A nanobody against the chaperone modulator CbpM

A helical glutamate, contacted by much of the starting nanobody's CDR3, is the most distinctive residue of this site on CbpM from an unclassified Haliea. Nonpolar side chains lie beside it, and a neighboring loop carries an aspartate followed by a largely hydrophobic stretch.

Target sequence: MNDIALRISLGEVCECEQVSRQWLVTMVEHDIVIPVSVAGEVEDWMFDTRSVPWMKRAIRLHRDLELDWVAIAMILELQQQREELLVENRCLQQRLQRFLVEG

Starting nanobody: QVQLQESGGGLVQAGGSLRLSCAASGSTFIIRAMGWYRQAPGKEREFVAGIIGGSRISYADSVKGRFTISRDNDTVYLQMNSLKPEDTAVYYCAAGTSFFSLEAGRMNYWGQGTQVTVSS

Predicted complex (target, then binder):
Amino acid sequence: MNDIALRISLGEVCECEQVSRQWLVTMVEHDIVIPVSVAGEVEDWMFDTRSVPWMKRAIRLHRDLELDWVAIAMILELQQQREELLVENRCLQQRLQRFLVEG
Amino acid sequence: QVQLQESGGGLVQAGGSLRLSCAASGSTFIIRAMGWYRQAPGKEREFVAGIIGGSRISYADSVKGRFTISRDNDTVYLQMNSLKPEDTAVYYCAAGTSFFSLEAGRMNYWGQGTQVTVSS
Repeated sequence: MNDIALRISLGEVCECEQVSRQWLVTMVEHDIVIPVSVAGEVEDWMFDTRSVPWMKRAIRLHRDLELDWVAIAMILELQQQREELLVENRCLQQRLQRFLVEG
Repeated sequence: QVQLQESGGGLVQAGGSLRLSCAASGSTFIIRAMGWYRQAPGKEREFVAGIIGGSRISYADSVKGRFTISRDNDTVYLQMNSLKPEDTAVYYCAAGTSFFSLEAGRMNYWGQGTQVTVSS
């Protein structure tokens, strides 16, 4: 299967999210978003399209809460950990409920 | 899922050099940290060198000045110069999603390891 829809340029993200290039460049500098390619001009930096929801979350935190980017990185890391624990908890509860129903 | 492939290990005489490579593949857009860890027989695994993002580099004291880590997108390299017999170990590449930590417990993905042997 081809991967044509898997990449999006920095310029395209700026248009879709209506944000400045400086915000995205700064997010890359703080390792909030990881580009797949940084060759050429900044507008041509490429990202995996699966990063866009992550970018949107960071952008909302910055815009809505006026948080600096270091604080945003800390929040995002804590949110990742929380989601992992929630998934694990749900899996354990499903195993336990399946055991009780069959018992 | 992320897969890591190490290469570059081998046998070398004391004072020699080796260059290790580790290529990441799969969902690499989540990887922020990459690094090298080593384990000699009968010893605990120890941190060697790591990089978070493009530029936040750390080295173990035992390798500072002799080893250099670098990163090119999803590939991390370890240039090992002035090798000593005590550098003999299995070297593991690891990658993680943490914004801040290179601790082994925070690394989510591990390679299978490559043997480095330094003879006297």

All structures and binding changes here are computed predictions, not measurements. Each variant is made from the template, the best design up to that point, and compared with it. Mutations are always in the binder, and numbering runs sequentially along each chain, without an antibody scheme.

1. I31T/G54S/F99Y changes two residues that graze the target loop, along with Phe99 of CDR3, which rests against target Asp31, Ile32, Trp54, Ala73, Leu76 and Glu77 and hydrogen-bonds to Glu77 through its backbone. Predicted affinity is lower. No reliable pose emerges; the tyrosine hydroxyl may fit poorly, but its effect cannot be separated from the others.

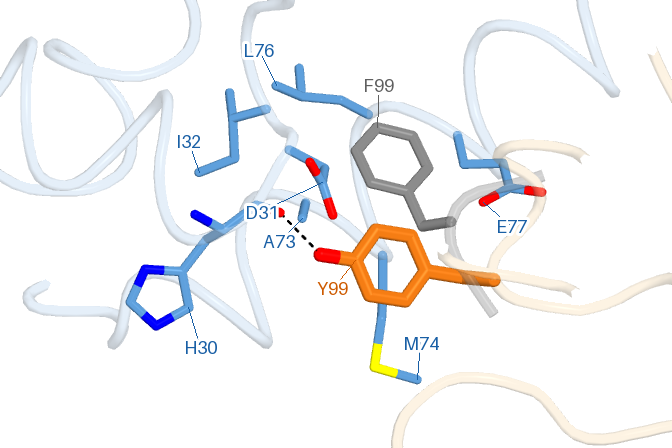
F99Y near target Asp31, Ile32, Leu76 and Glu77, with the old side chain gray, the new one orange and target residues blue. Dashes in these pictures mark polar contacts in a single prediction; the discussion ignores those that don't recur across predictions.

2. G54Y/F100K replaces Gly54 of CDR2, which brushes target Asp31, and Phe100, which lies on target Ala73, Met74 and Glu77. The pair is predicted to impair binding. The variant cannot be placed with confidence, though a charge plausibly suits the alanine and methionine less well than a ring does.

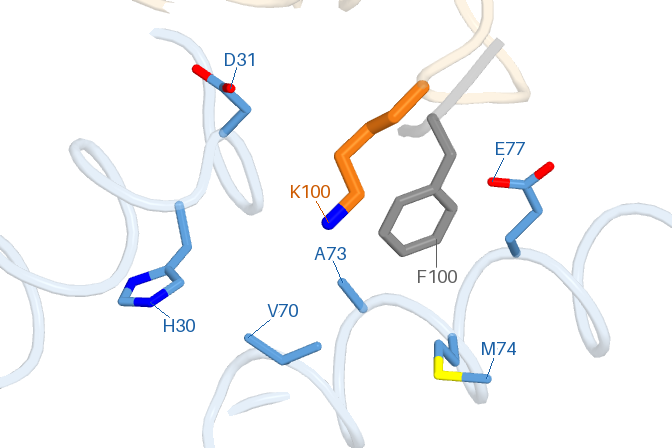
F100K, laid onto the template's pose, near target Ala73, Met74 and Glu77.

3. F99K alone replaces the ring lodged between the target's loop and helices. This variant is expected to be a weaker binder. Its pose is uncertain, but the result suggests that a positive charge near target Asp31 and Glu77 does not by itself repay the lost packing.

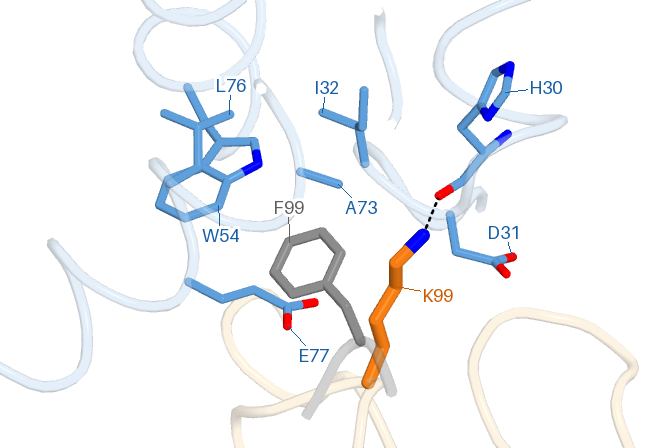
F99K among target Asp31, Ile32, Trp54 and Glu77.

4. G53R/R56L/F99R alters a glycine at the edge of target Asp31, the arginine that forms a salt bridge with that aspartate, and the Phe99 ring. Predicted affinity is lower, and no dependable structure results. Removing the salt bridge is one possible cause.

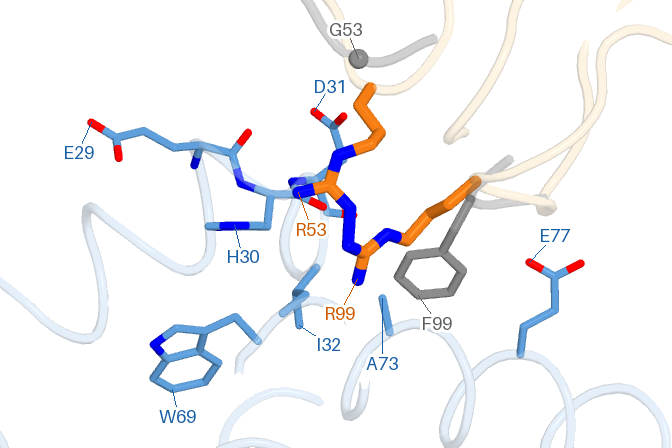
F99R and G53R, laid onto the template's pose, near target Asp31, Ile32 and Glu77.

5. G54H/F100Y enlarges the glycine beside target Asp31 and adds a hydroxyl to the ring on target Ala73 and Met74. Together they are predicted to impair binding. With the geometry unresolved, contacts offer no explanation.

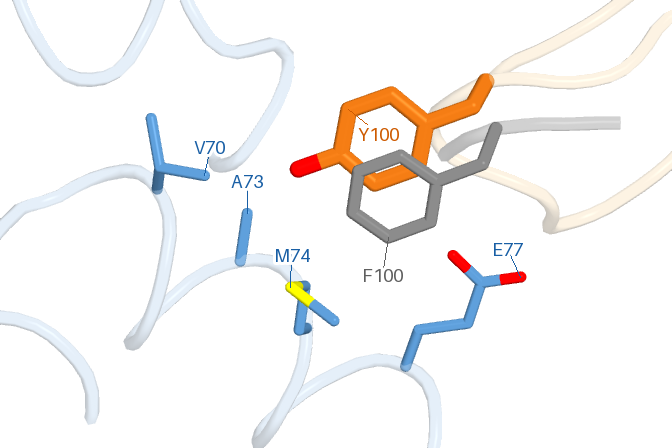
F100Y beside target Val70, Ala73, Met74 and Glu77.

6. F29M/F99R/R106K changes Phe99 together with Phe29 of CDR1, which leans on target Asp48 and Arg50, and Arg106, which pairs with target Glu77. A weaker binder is expected. There is no trustworthy pose, and disturbing any of these established contacts could be responsible.

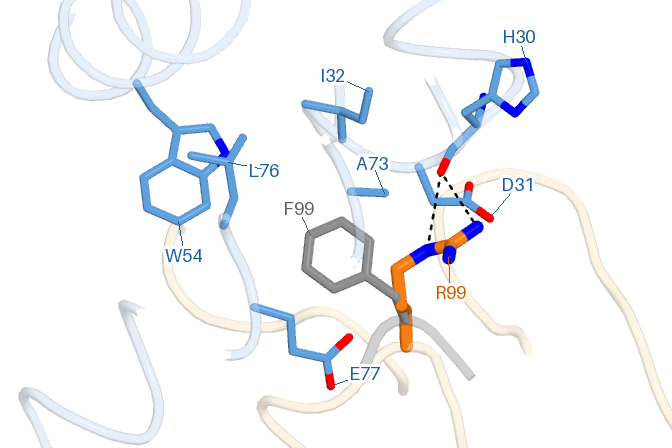
F99R among target Asp31, Ile32, Trp54 and Glu77.

7. G54Y/T97K/F99R replaces Phe99 and two marginal residues, Gly54 by target Asp31 and Thr97 by target Gln80. Predicted affinity is much higher, and this variant becomes the template. Tyr54 lies along target Ile34, Pro35 and Val38 and hydrogen-bonds to the backbone of Pro35 and Val36. Lys97 forms a salt bridge with target Glu84. Arg99 keeps the backbone bond to target Glu77, adds a salt bridge to it, and hydrogen-bonds to the backbone of target Asp31 and Ile32. Binder Arg32 gives up those same loop bonds and its contact with target Trp54. G54Y and F99R both appear in earlier losing variants, so the gain probably depends on Lys97 or on the combination.

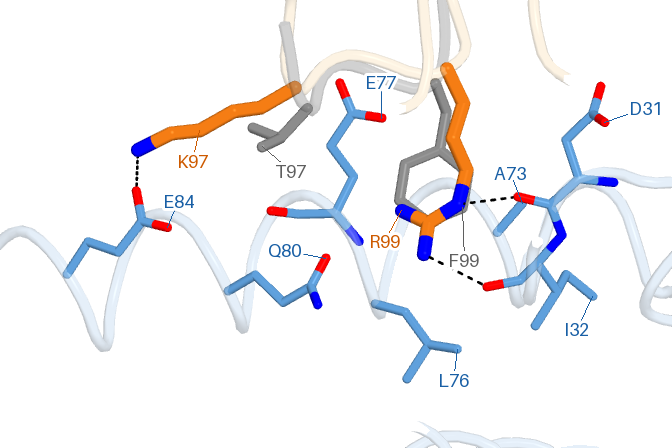
F99R and T97K with target Asp31, Ile32, Glu77 and Glu84.

8. Y54F/K97F removes the hydroxyl from the tyrosine bonded to the target loop and the charge paired with target Glu84. The variant is expected to be a much weaker binder. No clear pose is found, but phenylalanine can make neither polar interaction, which suggests that at least one matters.

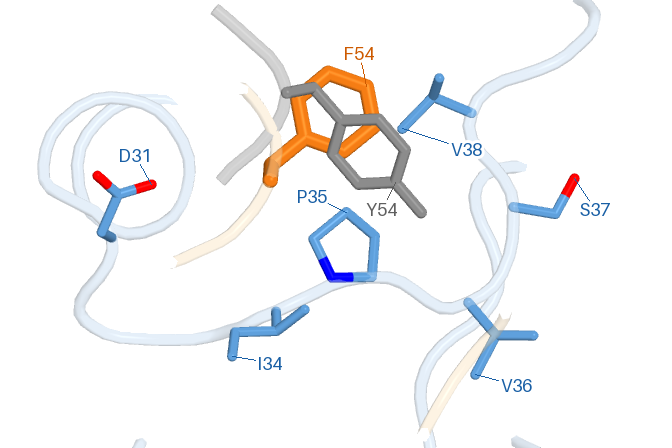
Y54F against target Ile34, Pro35, Val36 and Val38.

9. R32F/K97R replaces Arg32, now touching only target Ile34, and the lysine paired with target Glu84. The mutations are predicted to improve binding, and both are carried forward. Phe32 spreads over target Asp31, Ile32, Val33 and Ile34. Arg97 keeps the salt bridge, rests against Glu84 and hydrogen-bonds through its backbone to target Gln80. Binder Ile30 reaches target Ile34, while Phe29 trades its packing on target Asp48 and Arg50 for contact with Glu84 and a backbone bond to Arg50. A ring probably suits this mostly nonpolar stretch once Arg99 supplies the hydrogen bonds, although neither mutation is tested alone.

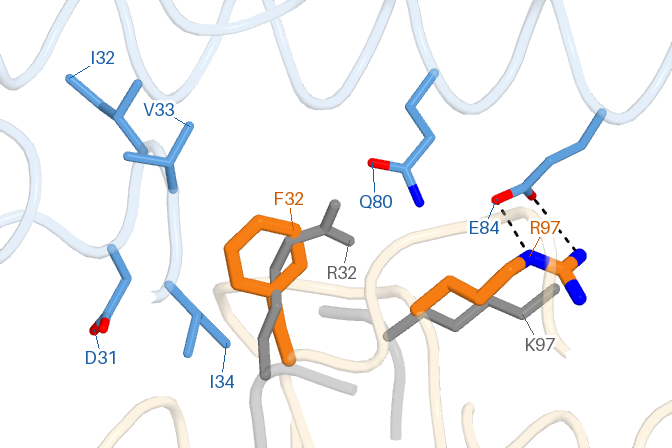
R32F and K97R with target Asp31 to Ile34, Gln80 and Glu84.

10. G26S/S27R/F100D changes Gly26, which has no steady contact, Ser27, which skims target Arg50, and the ring on target Ala73, Met74 and Glu77. Predicted affinity is far lower. The pose is unresolved, but an aspartate here would plausibly both lose packing and repel Glu77.

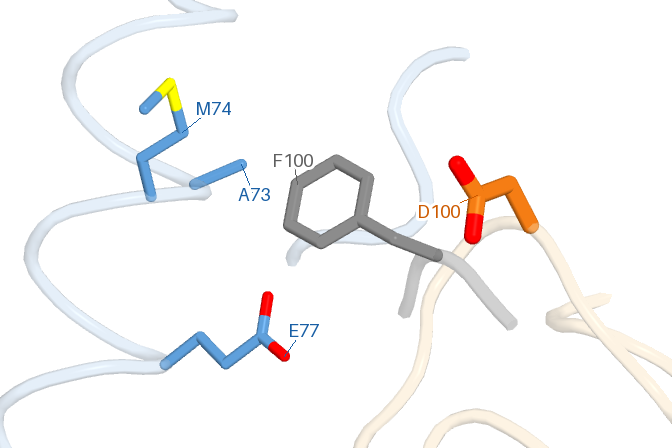
F100D beside target Ala73, Met74 and Glu77.

11. S98R/R99L replaces the serine hydrogen-bonded to target Glu77 and the arginine linking Glu77 to the target loop. This is predicted to impair binding severely, and no reliable complex emerges. Leucine's side chain cannot bond to the loop backbone, and an arginine one position earlier apparently does not compensate.

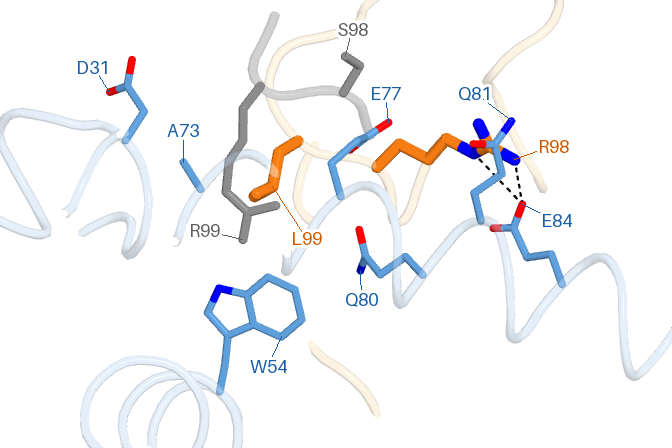
R99L and S98R near target Asp31, Trp54, Glu77 and Gln80.

12. R97Y alone replaces the arginine that engages target Gln80 and Glu84. A much weaker binder is expected. Tyr97 still touches Glu84 but lacks the salt bridge and the bond to Gln80, and binder Tyr54 loses its hydrogen bonds to the target loop. Packing therefore seems a poor substitute for charge here, and the distant losses hint at a shift of the whole nanobody.

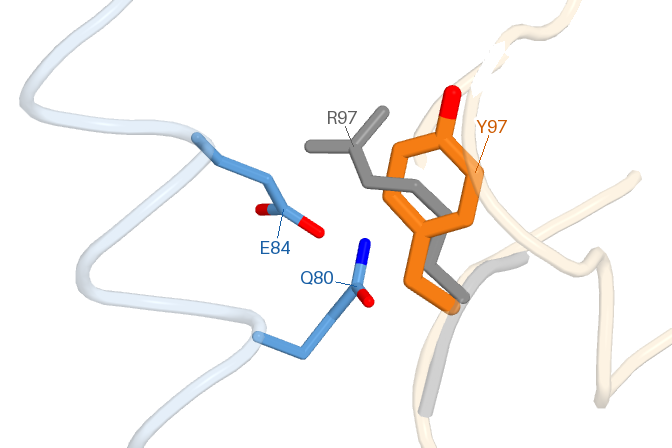
R97Y beside target Gln80 and Glu84.

13. R97V/S98T changes the same arginine and the serine bonded to target Glu77. Predicted affinity is much lower. Thr98 keeps that bond, but Val97 hardly reaches the helix. Binder Tyr54 again loses its loop hydrogen bonds and Arg99 leaves target Leu76, while Tyr109 gains a bond to target Glu84. In light of the previous variant, the missing salt bridge is the likelier cause.

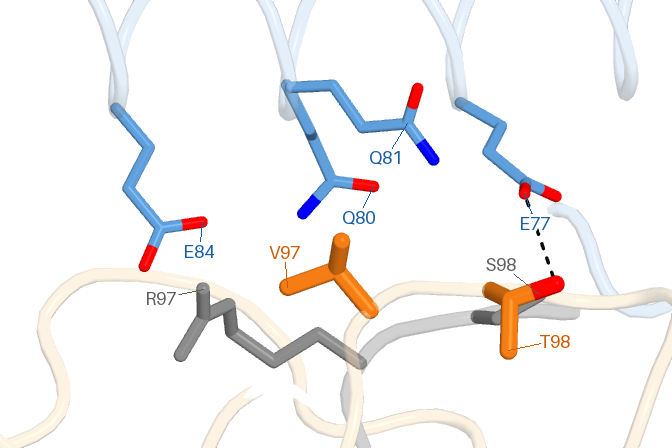
R97V and S98T with target Glu77, Gln80, Gln81 and Glu84.

14. I30T puts a smaller, polar residue in place of a CDR1 isoleucine that touches target Ile34 and Arg50. It is predicted to improve binding and joins the template. Thr30 only grazes target Trp54, but its neighbor Phe29 settles onto target Asp48, Arg50 and Trp54, giving up its Glu84 contact and backbone bond to Arg50. Binder Tyr54 loses its bond to target Val36. The benefit seems indirect, with the smaller residue leaving room for the adjacent ring.

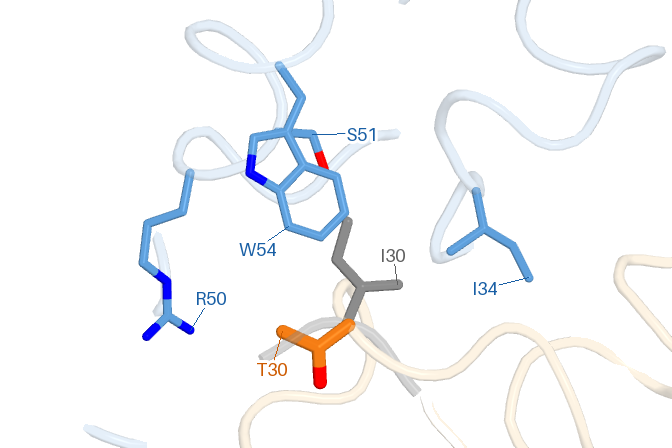
I30T near target Ile34, Arg50, Ser51 and Trp54.

15. Y54L/F100L substitutes leucine for the ring on target Ile34, Pro35 and Val38 and for the ring on target Ala73, Met74 and Glu77. The variant is expected to be a weaker binder. Leu54 loses Val38 and the hydrogen bond to Pro35, and Leu100 loses Ala73. The binder's framework residue Asn73 also parts from target Ser37 and Val38, although Arg99 regains target Leu76. The leucines appear to cover too little surface, but their separate costs are unknown.

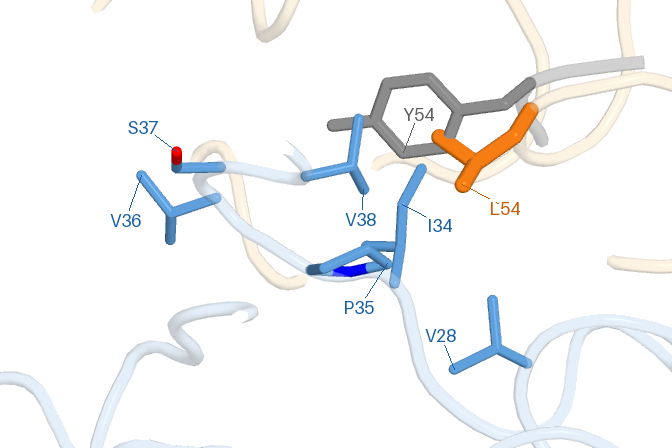
Y54L against target Ile34, Pro35, Ser37 and Val38.

16. I52T changes a CDR2 residue with only glancing contact to target Asp31. Predicted affinity is far lower. Thr52 makes the same faint contact, yet binder Phe29 loses target Trp54, and Asn73 loses target Ser37 and Val38. Local contacts do not explain so large an effect; Ile52 may support the shape of the binding loops.

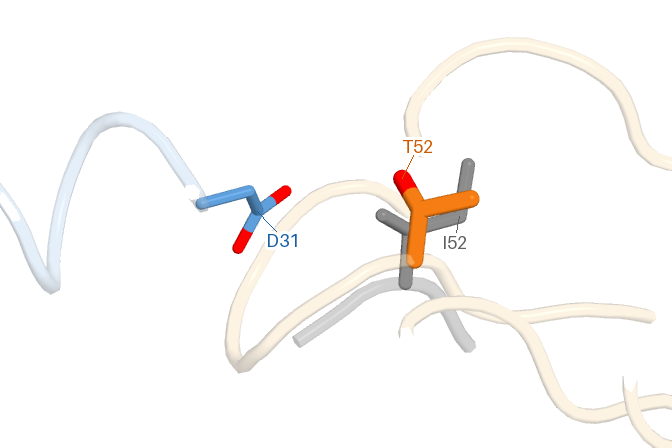
I52T beside target Asp31.

17. G53H adds a side chain where glycine lightly meets target Asp31 and Ile34. The mutation is predicted to impair binding greatly. His53 presses against both residues, but binder Tyr54 loses target Ile34 and its bond to Pro35, and Phe29 loses target Trp54. The added bulk probably displaces more valuable contacts than it makes.

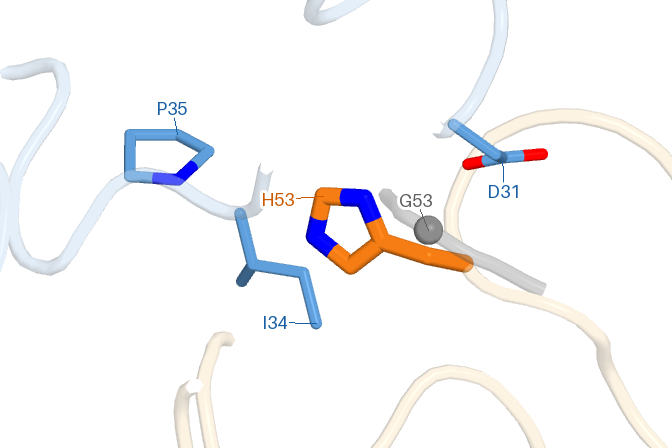
G53H near target Asp31, Ile34 and Pro35.

18. I52P/R99N replaces the isoleucine near target Asp31 and the arginine that bonds to the backbone of target Asp31 and Ile32 and touches Ala73. A far weaker binder is expected, with no settled pose. Proline may distort CDR2, and asparagine is probably too short to reach the target loop.

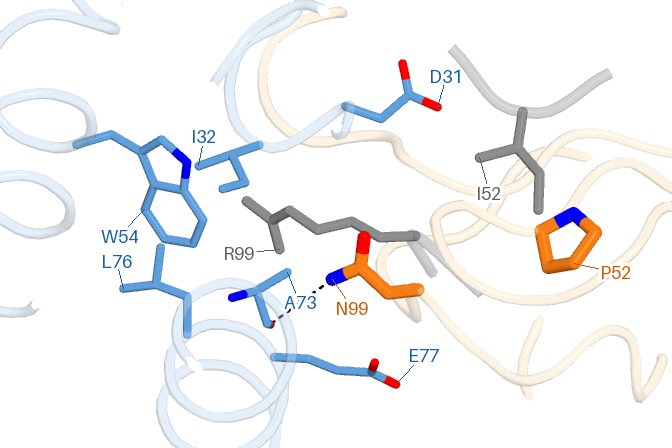
R99N and I52P with target Asp31, Ile32, Ala73 and Glu77.

19. S27I/R97Y/F100P alters the serine skimming target Arg50, the arginine paired with target Glu84 and the ring on target Ala73 and Met74. Predicted affinity is much lower, and the placement is uncertain. R97Y is already costly alone, and proline may add to that by removing a ring and constraining CDR3.

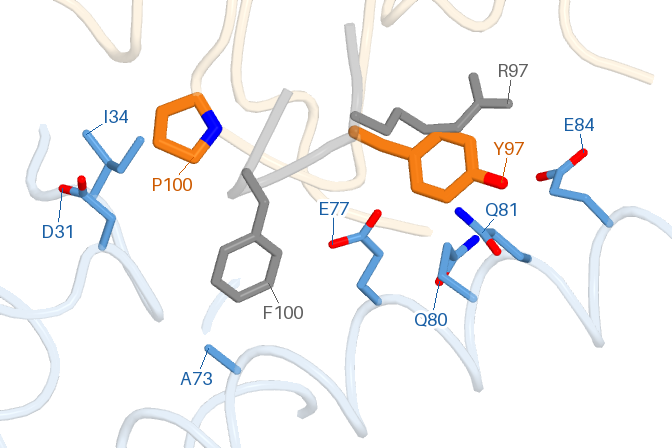
R97Y and F100P with target Ala73, Glu77, Gln80 and Glu84.

The best design overall is variant 14, which carries I30T/R32F/G54Y/T97R/F99R and has a confidently predicted interface. It is expected to be a much stronger binder than the starting nanobody.

Final sequence: QVQLQESGGGLVQAGGSLRLSCAASGSTFTIFAMGWYRQAPGKEREFVAGIIGYSRISYADSVKGRFTISRDNDTVYLQMNSLKPEDTAVYYCAAGRSRFSLEAGRMNYWGQGTQVTVSS

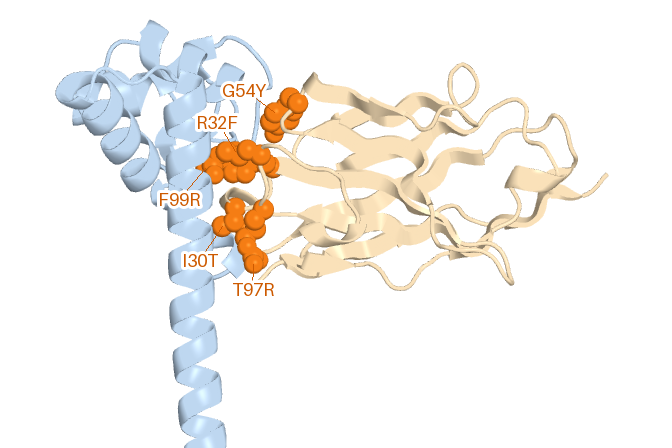
The final complex, with the target pale blue, the binder pale orange and side chains that differ from the start as orange spheres.

The predictions favor a binder that meets this target's acidic residues with well-placed positive charges: Arg97 at target Glu84, Arg106 at Glu77 and Arg56 at Asp31. The evidence is clearest at position 97, where lysine and arginine both form the salt bridge and every uncharged replacement occurs in a much poorer variant. Binder Ser98 and the backbone of Arg99 also hydrogen-bond to target Glu77, while the Arg99 side chain reaches the backbone of target Asp31 and Ile32. That arginine is favored only in the company of Tyr54 and a basic residue at 97.

Around these polar contacts, the predictions favor aromatic rings: Phe29 on target Asp48, Arg50 and Trp54, Phe32 along target Asp31 to Ile34, and Phe100 on target Ala73 and Met74. Tyr54 offers both a ring and a hydrogen bond at target Pro35, with framework Asn73 holding the loop farther along. Among the supporting binder positions, threonine is preferred at 30, isoleucine at 52 and glycine at 53. The changes to avoid are losing the charge at 97, shrinking Ile52 and adding bulk at 53, and probably also replacing Tyr54, Arg99 or Phe100, although those replacements are tested only in combination.